Mutating a minibinder against a Sphingobacterium MmcQ/YjbR family protein

The target was a MmcQ/YjbR family DNA-binding protein from Sphingobacterium.

Target sequence: MVNLEKFRKIALAYPEVMEDTHFDKISFRVKKKIFATYNPKNNQASVKLSLSDQDLYALIDKNTIYAVPNAWGRQGWTIVELSTIKEEIITAIIRSAYCQVAPPKLANSYLDQKNIM

Starting minibinder: MAEEEIDREARRVLREFDRLIERASPRTRRPIRLDRAAFRAFVEEVRENVRDPEEALRAVKRLARMYLRAVARYRRRER

Backbone model:
Amino acid sequence: MVNLEKFRKIALAYPEVMEDTHFDKISFRVKKKIFATYNPKNNQASVKLSLSDQDLYALIDKNTIYAVPNAWGRQGWTIVELSTIKEEIITAIIRSAYCQVAPPKLANSYLDQKNIM
Amino acid sequence: MAEEEIDREARRVLREFDRLIERASPRTRRPIRLDRAAFRAFVEEVRENVRDPEEALRAVKRLARMYLRAVARYRRRER
């Protein structure tokens, strides 16, 4: 339901987000830290979440939102199946990931920048 | 019965968001609206995917706490 164009538009709407391509994957970073990636081979995203948010989202829809099955998952990295997720949900998840990774001052500045989508 | 309890809790939380939006400064109104929309969207996912009614209600309350805490942070950081 969500394709690369929609995912990219949502991620790039946040302050100082930079897109980078490495092989087949696209990463989105703020202050050089990656908070989201996109894999075109399977239409999957990964997002860096607090463990609390990761646990809650996985509880709600474990087939669509689940921890990466390795040490990265234990650090908050979370797979999202973009083919089945609703746009409002991925929009909320990307916001959570950006705010988790961005410096607090920058995370707060998006409050003033408002046609993010 | 349990579905009614979930619906009642969700409506209570949405009305609280509506009050917060009405009283919000121009700077914080939009992020509060976004959190309200996210809360509502996640509640629908809970209804669709979480079979145990007690677990579903706990998830809705957990979502509410998460998003209402975010509102409190916005108000403290308006400067």

All structures and binding outcomes here were computed, and none was measured.

Design 1. The predicted effect of mutating binder tyrosine 74 to leucine was strongly detrimental. In helix 3, the tyrosine had only grazed target Tyr110, while the leucine packed against target Leu111. Binder Arg77 also gained contacts, although binder Arg30 lost its hydrogen bond to the backbone of target Lys114. These changes did not readily explain so large a drop.

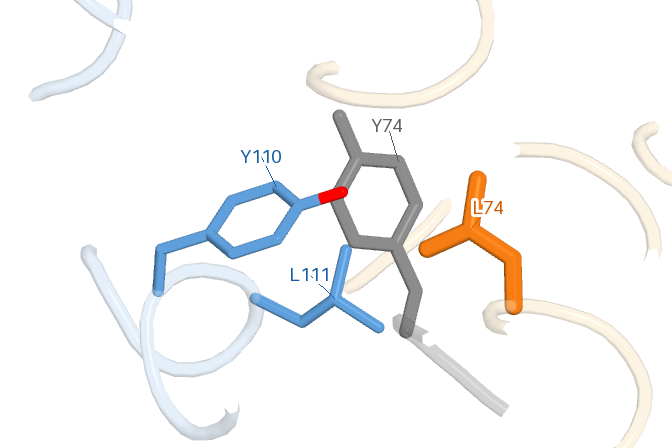
Tyrosine 74 to leucine near target Tyr110 and Leu111, with the old side chain in gray, the new one in orange and target residues in blue. Each close-up shows one of several predicted models, with close polar atoms joined by dashes; some don't hold up in repeat predictions, and the text doesn't count them.

Design 2. Changing binder tyrosine 67 to lysine was predicted to be very unfavorable for binding. Both side chains made only marginal contact with target Tyr57 and Ala92, but binder Phe42 shifted, losing target Ile89 and picking up Leu56. The aromatic ring may have supported the neighboring hydrophobic packing in a way a flexible, charged chain could not.

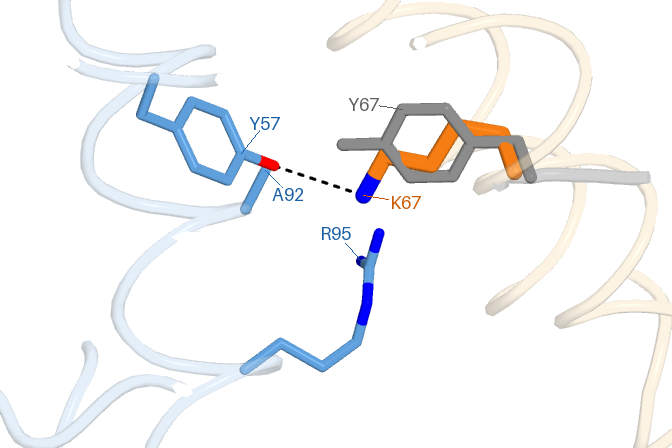
Tyrosine 67 to lysine, with target Tyr57, Ala92 and Arg95.

Design 3. In silico, binder alanine 59 to isoleucine raised affinity for the target. From its place in helix 3, the alanine had scarcely reached target Leu56 and Leu59, whereas the isoleucine packed against target Leu59 and Ile60. The larger branched side chain probably filled spare room over this hydrophobic patch. Binder Phe42 also gained target Ala92, and binder Glu44 formed a salt bridge with target Lys86. This design became the current lead.

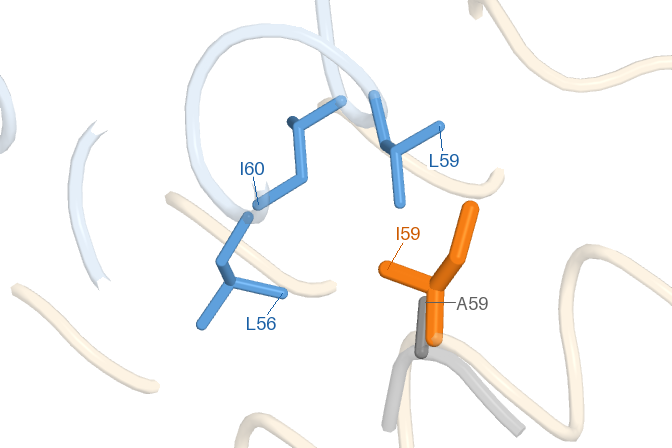
Alanine 59 to isoleucine, with target Leu56, Leu59 and Ile60.

Design 4. According to the structural model, binder arginine 27 to glutamate left binding essentially unaffected. In the current lead, this helix 2 arginine only brushed target Leu111, and the glutamate lay against target Lys114 instead. Tolerance of a charge reversal suggested that the position contributed little in this background. The mutation was not kept.

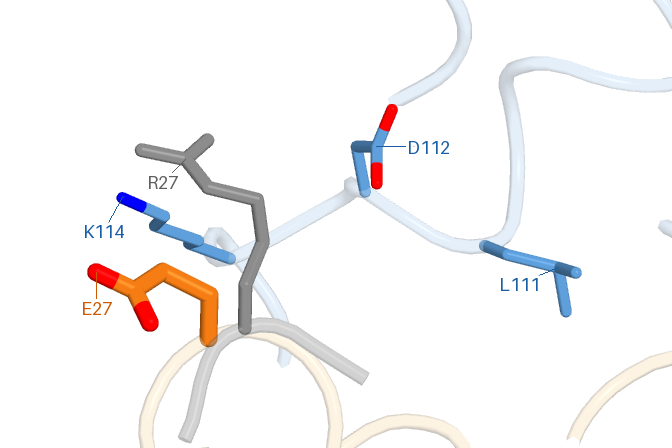
Arginine 27 to glutamate, with target Leu111, Asp112 and Lys114.

Design 5. Given binder glutamate 48 to aspartate, the variant was expected to roughly equal the current lead in binding. Shortening this helix 2 side chain by one carbon removed its salt bridge with target Lys86 and left it without a steady partner. The bridge seemed dispensable, perhaps because binder Glu44 and Glu45 paired with the same lysine. Glu48 stayed.

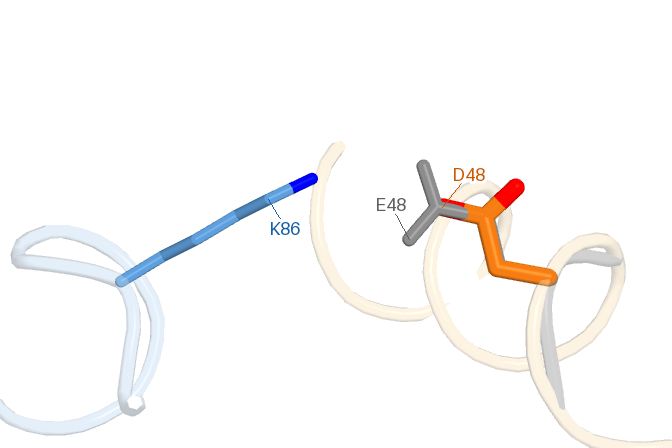
Glutamate 48 to aspartate, with target Lys86.

Design 6. The combined effect of binder arginine 30 to lysine and leucine 63 to valine on predicted binding was severely detrimental. Arg30 had hydrogen-bonded to the backbone of target Ile116, and Leu63 had packed against target Leu56 and Ile60. The variant could not be placed reliably on the target. Both replacements have less reach, which might have mattered, but their effects could not be separated.

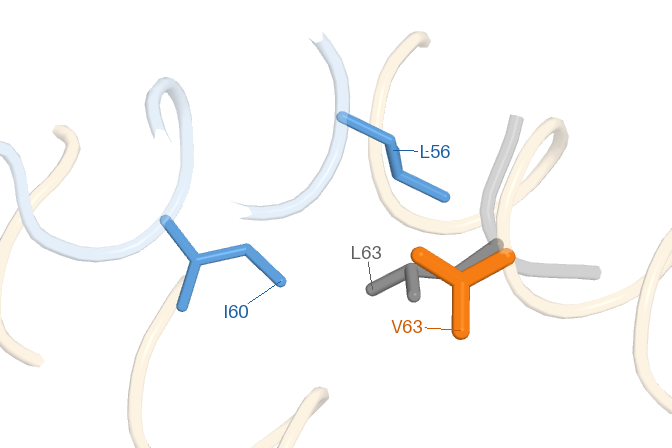
Leucine 63 to valine, with target Leu56 and Ile60.

Design 7. Binder arginine 30 to glutamate, together with phenylalanine 42 to lysine, was computed to be highly unfavorable for binding. No trustworthy binding arrangement emerged. Phe42, in helix 2, had rested against target Tyr57, Ile60, Ile89 and Ala92, a largely nonpolar site where a charge would be costly to bury. Glutamate also could not donate the hydrogen bond that Arg30 had made to the target backbone. Either mutation could have been responsible.

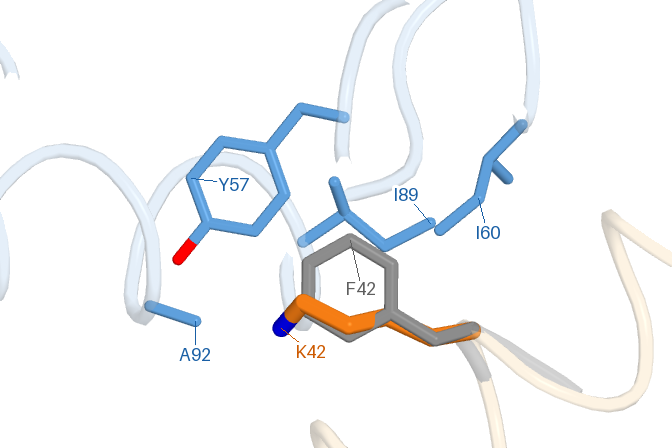
Phenylalanine 42 to lysine, laid onto the earlier design's pose, with target Tyr57, Ile60, Ile89 and Ala92.

Design 8. In silico, binder alanine 41 to isoleucine plus tyrosine 74 to arginine sharply lowered affinity. Ile41, in helix 2, kept the alanine's contact with target Ile89 and added Glu88. In the current lead, Tyr74 hydrogen-bonded to target Arg95 and packed against Leu111. Arg74 instead bonded to target Asn108 and the Ala107 backbone, while bringing its positive charge close to Arg95. Repulsion was a plausible cost, though the mutation at 41 could also have contributed.

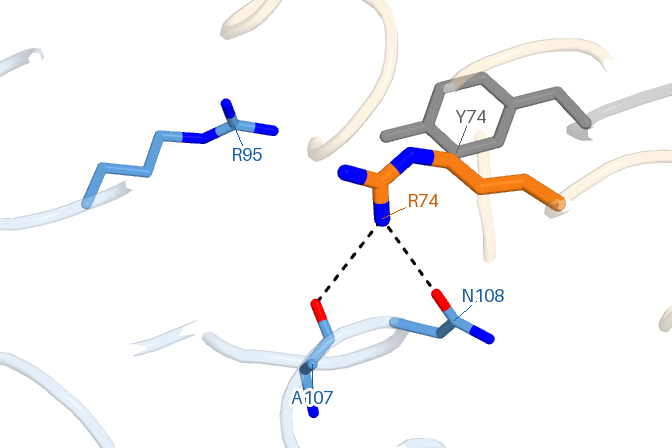
Tyrosine 74 to arginine, with the old binder laid onto the new pose and target Arg95, Ala107 and Asn108 shown.

Design 9. According to the model, binder leucine 34 to tyrosine with glutamate 45 to tyrosine left binding about the same. Position 34, in helix 2, exchanged target Ile116 for Thr91, Arg95 and Met117, adding hydrogen bonds to the Thr91 and Ala92 backbone. Tyr45 gave up the salt bridge to target Lys86, but replaced an acid-to-acid approach to Asp61 with a hydrogen bond and packed more widely, including against Ile60 and Ile65. Gains and losses may have canceled, and neither mutation was kept.

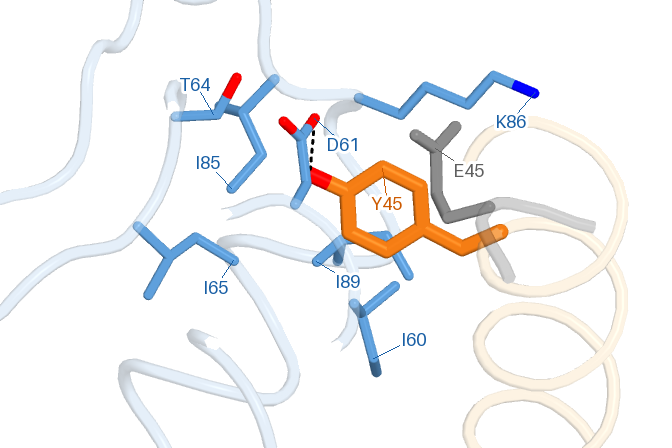
Glutamate 45 to tyrosine, with target residues including Ile60, Asp61, Ile65, Lys86 and Ile89.

Design 10. Given binder arginine 27 to phenylalanine and leucine 63 to tyrosine, the variant was expected to fall far short of the current lead. Phe27 lay against target Lys114. Tyr63 kept the leucine's partners, added target Tyr57 and hydrogen-bonded to the Leu56 backbone, but binder Val46 and Ile59 both lost target Ile60. The bulky ring may have crowded out its neighbors, although Phe27 could not be excluded as a cause.

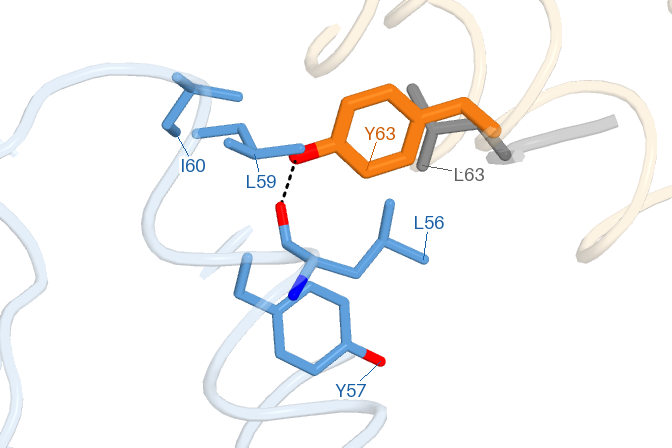
Leucine 63 to tyrosine, with target Leu56, Tyr57, Leu59 and Ile60.

Design 11. The modelled effect of binder alanine 41 to proline and leucine 63 to phenylalanine was a large loss of binding. The position of the binder became too uncertain to assign contacts. Proline could have distorted helix 2 where Ala41 met target Ile89, and phenylalanine might have fitted poorly against target Leu56 and Ile60. The pairing left the cause open.

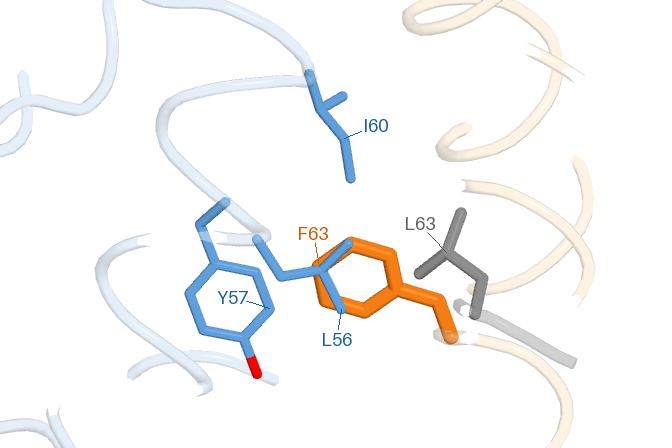
Leucine 63 to phenylalanine, laid onto the earlier design's pose, with target Leu56, Tyr57 and Ile60.

Design 12. Binder leucine 34 to methionine, combined with glutamate 55 to lysine, was predicted to be neutral for binding. Met34 packed against target Arg95 and Met117 instead of Ile116, apparently trading one contact surface for another. Binder position 55, in helix 3, only skimmed target Leu59 with either charge, so the reversal probably had little to disturb. The current lead was unchanged.

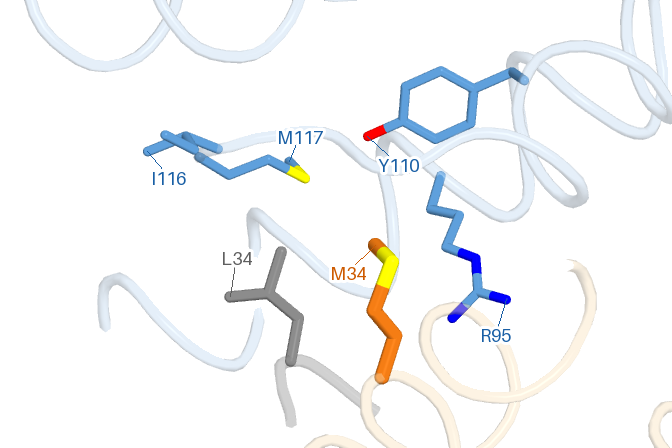
Leucine 34 to methionine, with target Arg95, Tyr110, Ile116 and Met117.

Design 13. In silico, binder methionine 66 to lysine together with arginine 73 to glycine raised affinity. Both positions lay in helix 3. Met66 had packed against target Leu56, whereas Lys66 formed a salt bridge with target Asp53 and packed against Tyr57. Lysine seemed well matched, with a hydrocarbon stem for the ring and a charged tip for the acid. Position 73 had no lasting target contact before or after, but an indirect contribution remained possible. Both mutations were carried into the new current lead.

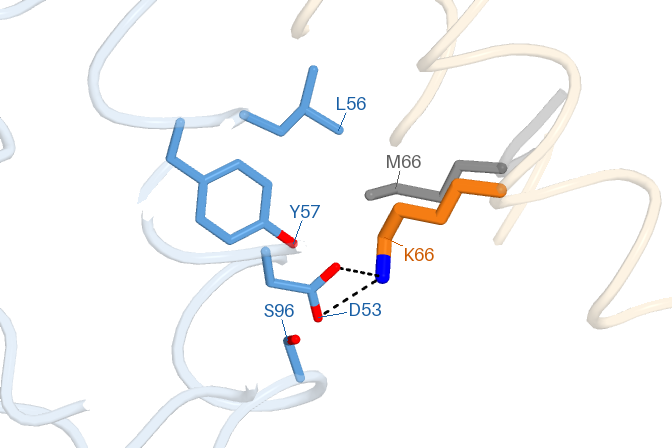
Methionine 66 to lysine, with target Asp53, Leu56, Tyr57 and Ser96.

Design 14. According to the structural model, binder glutamate 45 to alanine made little difference to binding. The glutamate had paired with target Lys86 and packed against Ile89, but it also sat near the like charge of target Asp61. Alanine made only glancing contact with target Ile60 and Ile89. Losing an attraction and a repulsion together may have evened out, and Glu45 was retained.

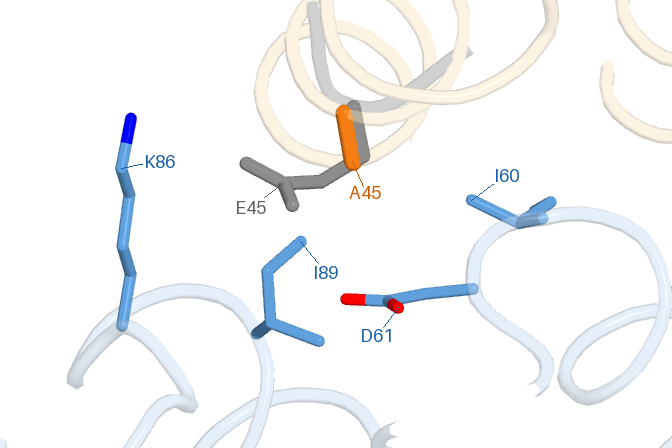
Glutamate 45 to alanine, with target Ile60, Asp61, Lys86 and Ile89.

Design 15. Given binder lysine 66 to isoleucine, the variant was expected to bind far less well than the current lead. The salt bridge to target Asp53 and the packing against Tyr57 both disappeared, and the isoleucine hardly reached Asp53 or Leu56. Binder Phe42 also lost target Ala92. With Gly73 held constant, this supported the idea that the length and charge of Lys66 mattered.

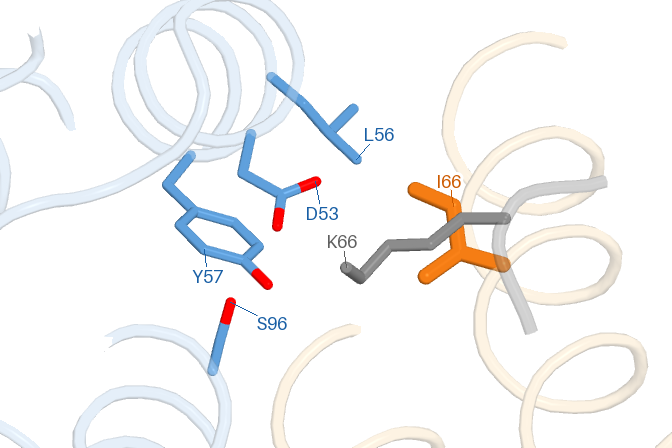
Lysine 66 to isoleucine, with target Asp53, Leu56, Tyr57 and Ser96.

Design 16. The predicted effect of binder tyrosine 74 to leucine, this time on the current lead, was detrimental. The tyrosine's hydrogen bond to target Arg95 and packing against Leu111 gave way to no steady contact. Binder Arg27 also lost its salt bridge with target Asp112, and binder Arg30 lost bonds to the target's Gln113 and Ile116 backbone. Tyrosine may have helped seat this end of the interface, which would fit the setbacks in designs 1 and 8. It stayed in place.

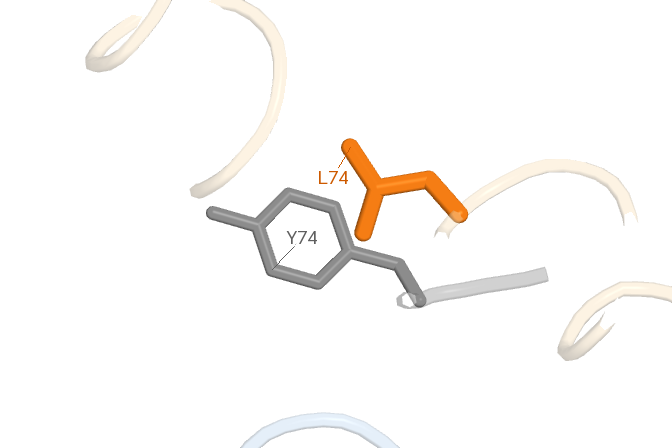
Tyrosine 74 to leucine, with the old binder laid onto the new pose and no target residue close enough to be drawn.

Design 17. Binder arginine 62 to tyrosine was computed to be unfavorable for binding. From helix 3, the arginine had formed a salt bridge with target Asp55, hydrogen-bonded to the Ser52 backbone and packed against Leu56. Tyrosine preserved only the packing. The lost polar interactions were the likely cost, so hydrophobic contact alone seemed insufficient here. The mutation was dropped.

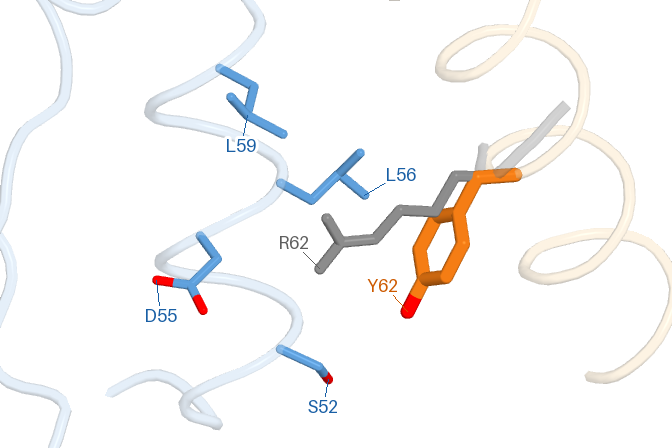
Arginine 62 to tyrosine, with target Ser52, Asp55, Leu56 and Leu59.

Design 18. In silico, binder leucine 34 to tyrosine on its own did not appreciably alter affinity. Both side chains packed against target Arg95, and the extra hydrogen bonds of design 9 did not reappear. Binder Arg30 lost its bond to the backbone of target Ile116 without evident cost. The ring seemed to offer nothing over leucine, which was kept.

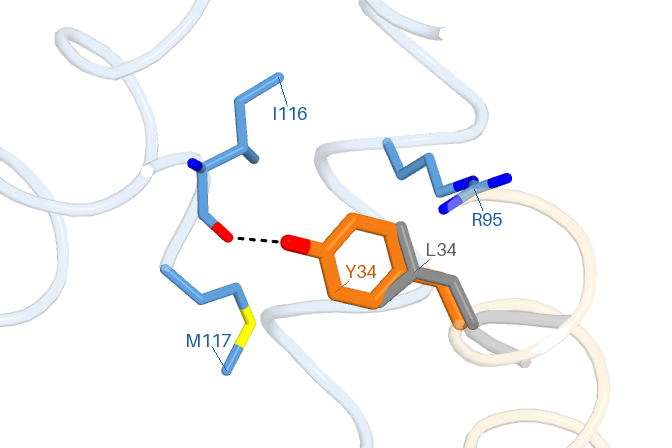
Leucine 34 to tyrosine, with target Arg95, Ile116 and Met117.

The best design overall was design 13, carrying alanine 59 to isoleucine, methionine 66 to lysine and arginine 73 to glycine. It was predicted to bind far better than the starting minibinder, with a confidently modelled interface.

Final sequence: MAEEEIDREARRVLREFDRLIERASPRTRRPIRLDRAAFRAFVEEVRENVRDPEEALRIVKRLARKYLRAVAGYRRRER

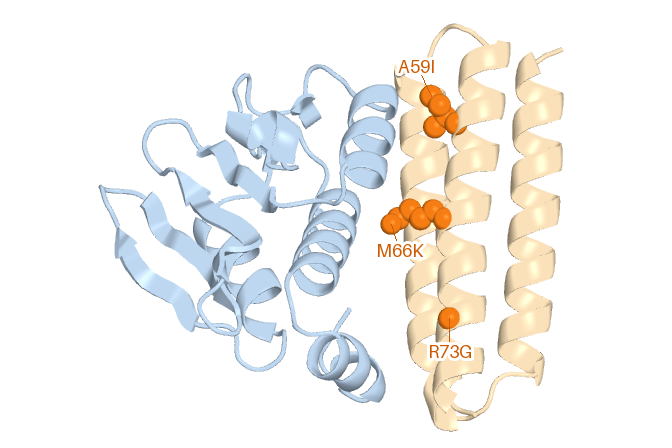
The whole final complex, with the target in pale blue, the binder in pale orange and the side chains that differ from the start as orange spheres.

The predictions favored a closely fitted hydrophobic center over target Leu56, Tyr57, Leu59, Ile60, Ile89 and Ala92, supplied by binder Phe42, Val46, Val50, Ile59 and Leu63. Isoleucine did better than alanine at 59. Every design that replaced Phe42 or Leu63 fared badly, though each carried a second mutation. Beside that center, the predictions favored long, positive side chains, with binder Arg62 facing target Asp55 and binder Lys66 facing target Asp53.

They also favored tyrosine at binder 74, near target Arg95 and Leu111, and at binder 67, despite its slight direct contact. Binder Arg30, which bonded to the backbone of the target's C-terminal tail, looked worth keeping but was never changed alone. Binder positions 27, 34, 45, 48 and 55 tolerated substitutions without a predicted gain. The changes to avoid, on these predictions, were removing either tyrosine or the positive charge at 62 or 66 and, less certainly, putting a charge at 42, resizing Leu63 or placing a proline within helix 2.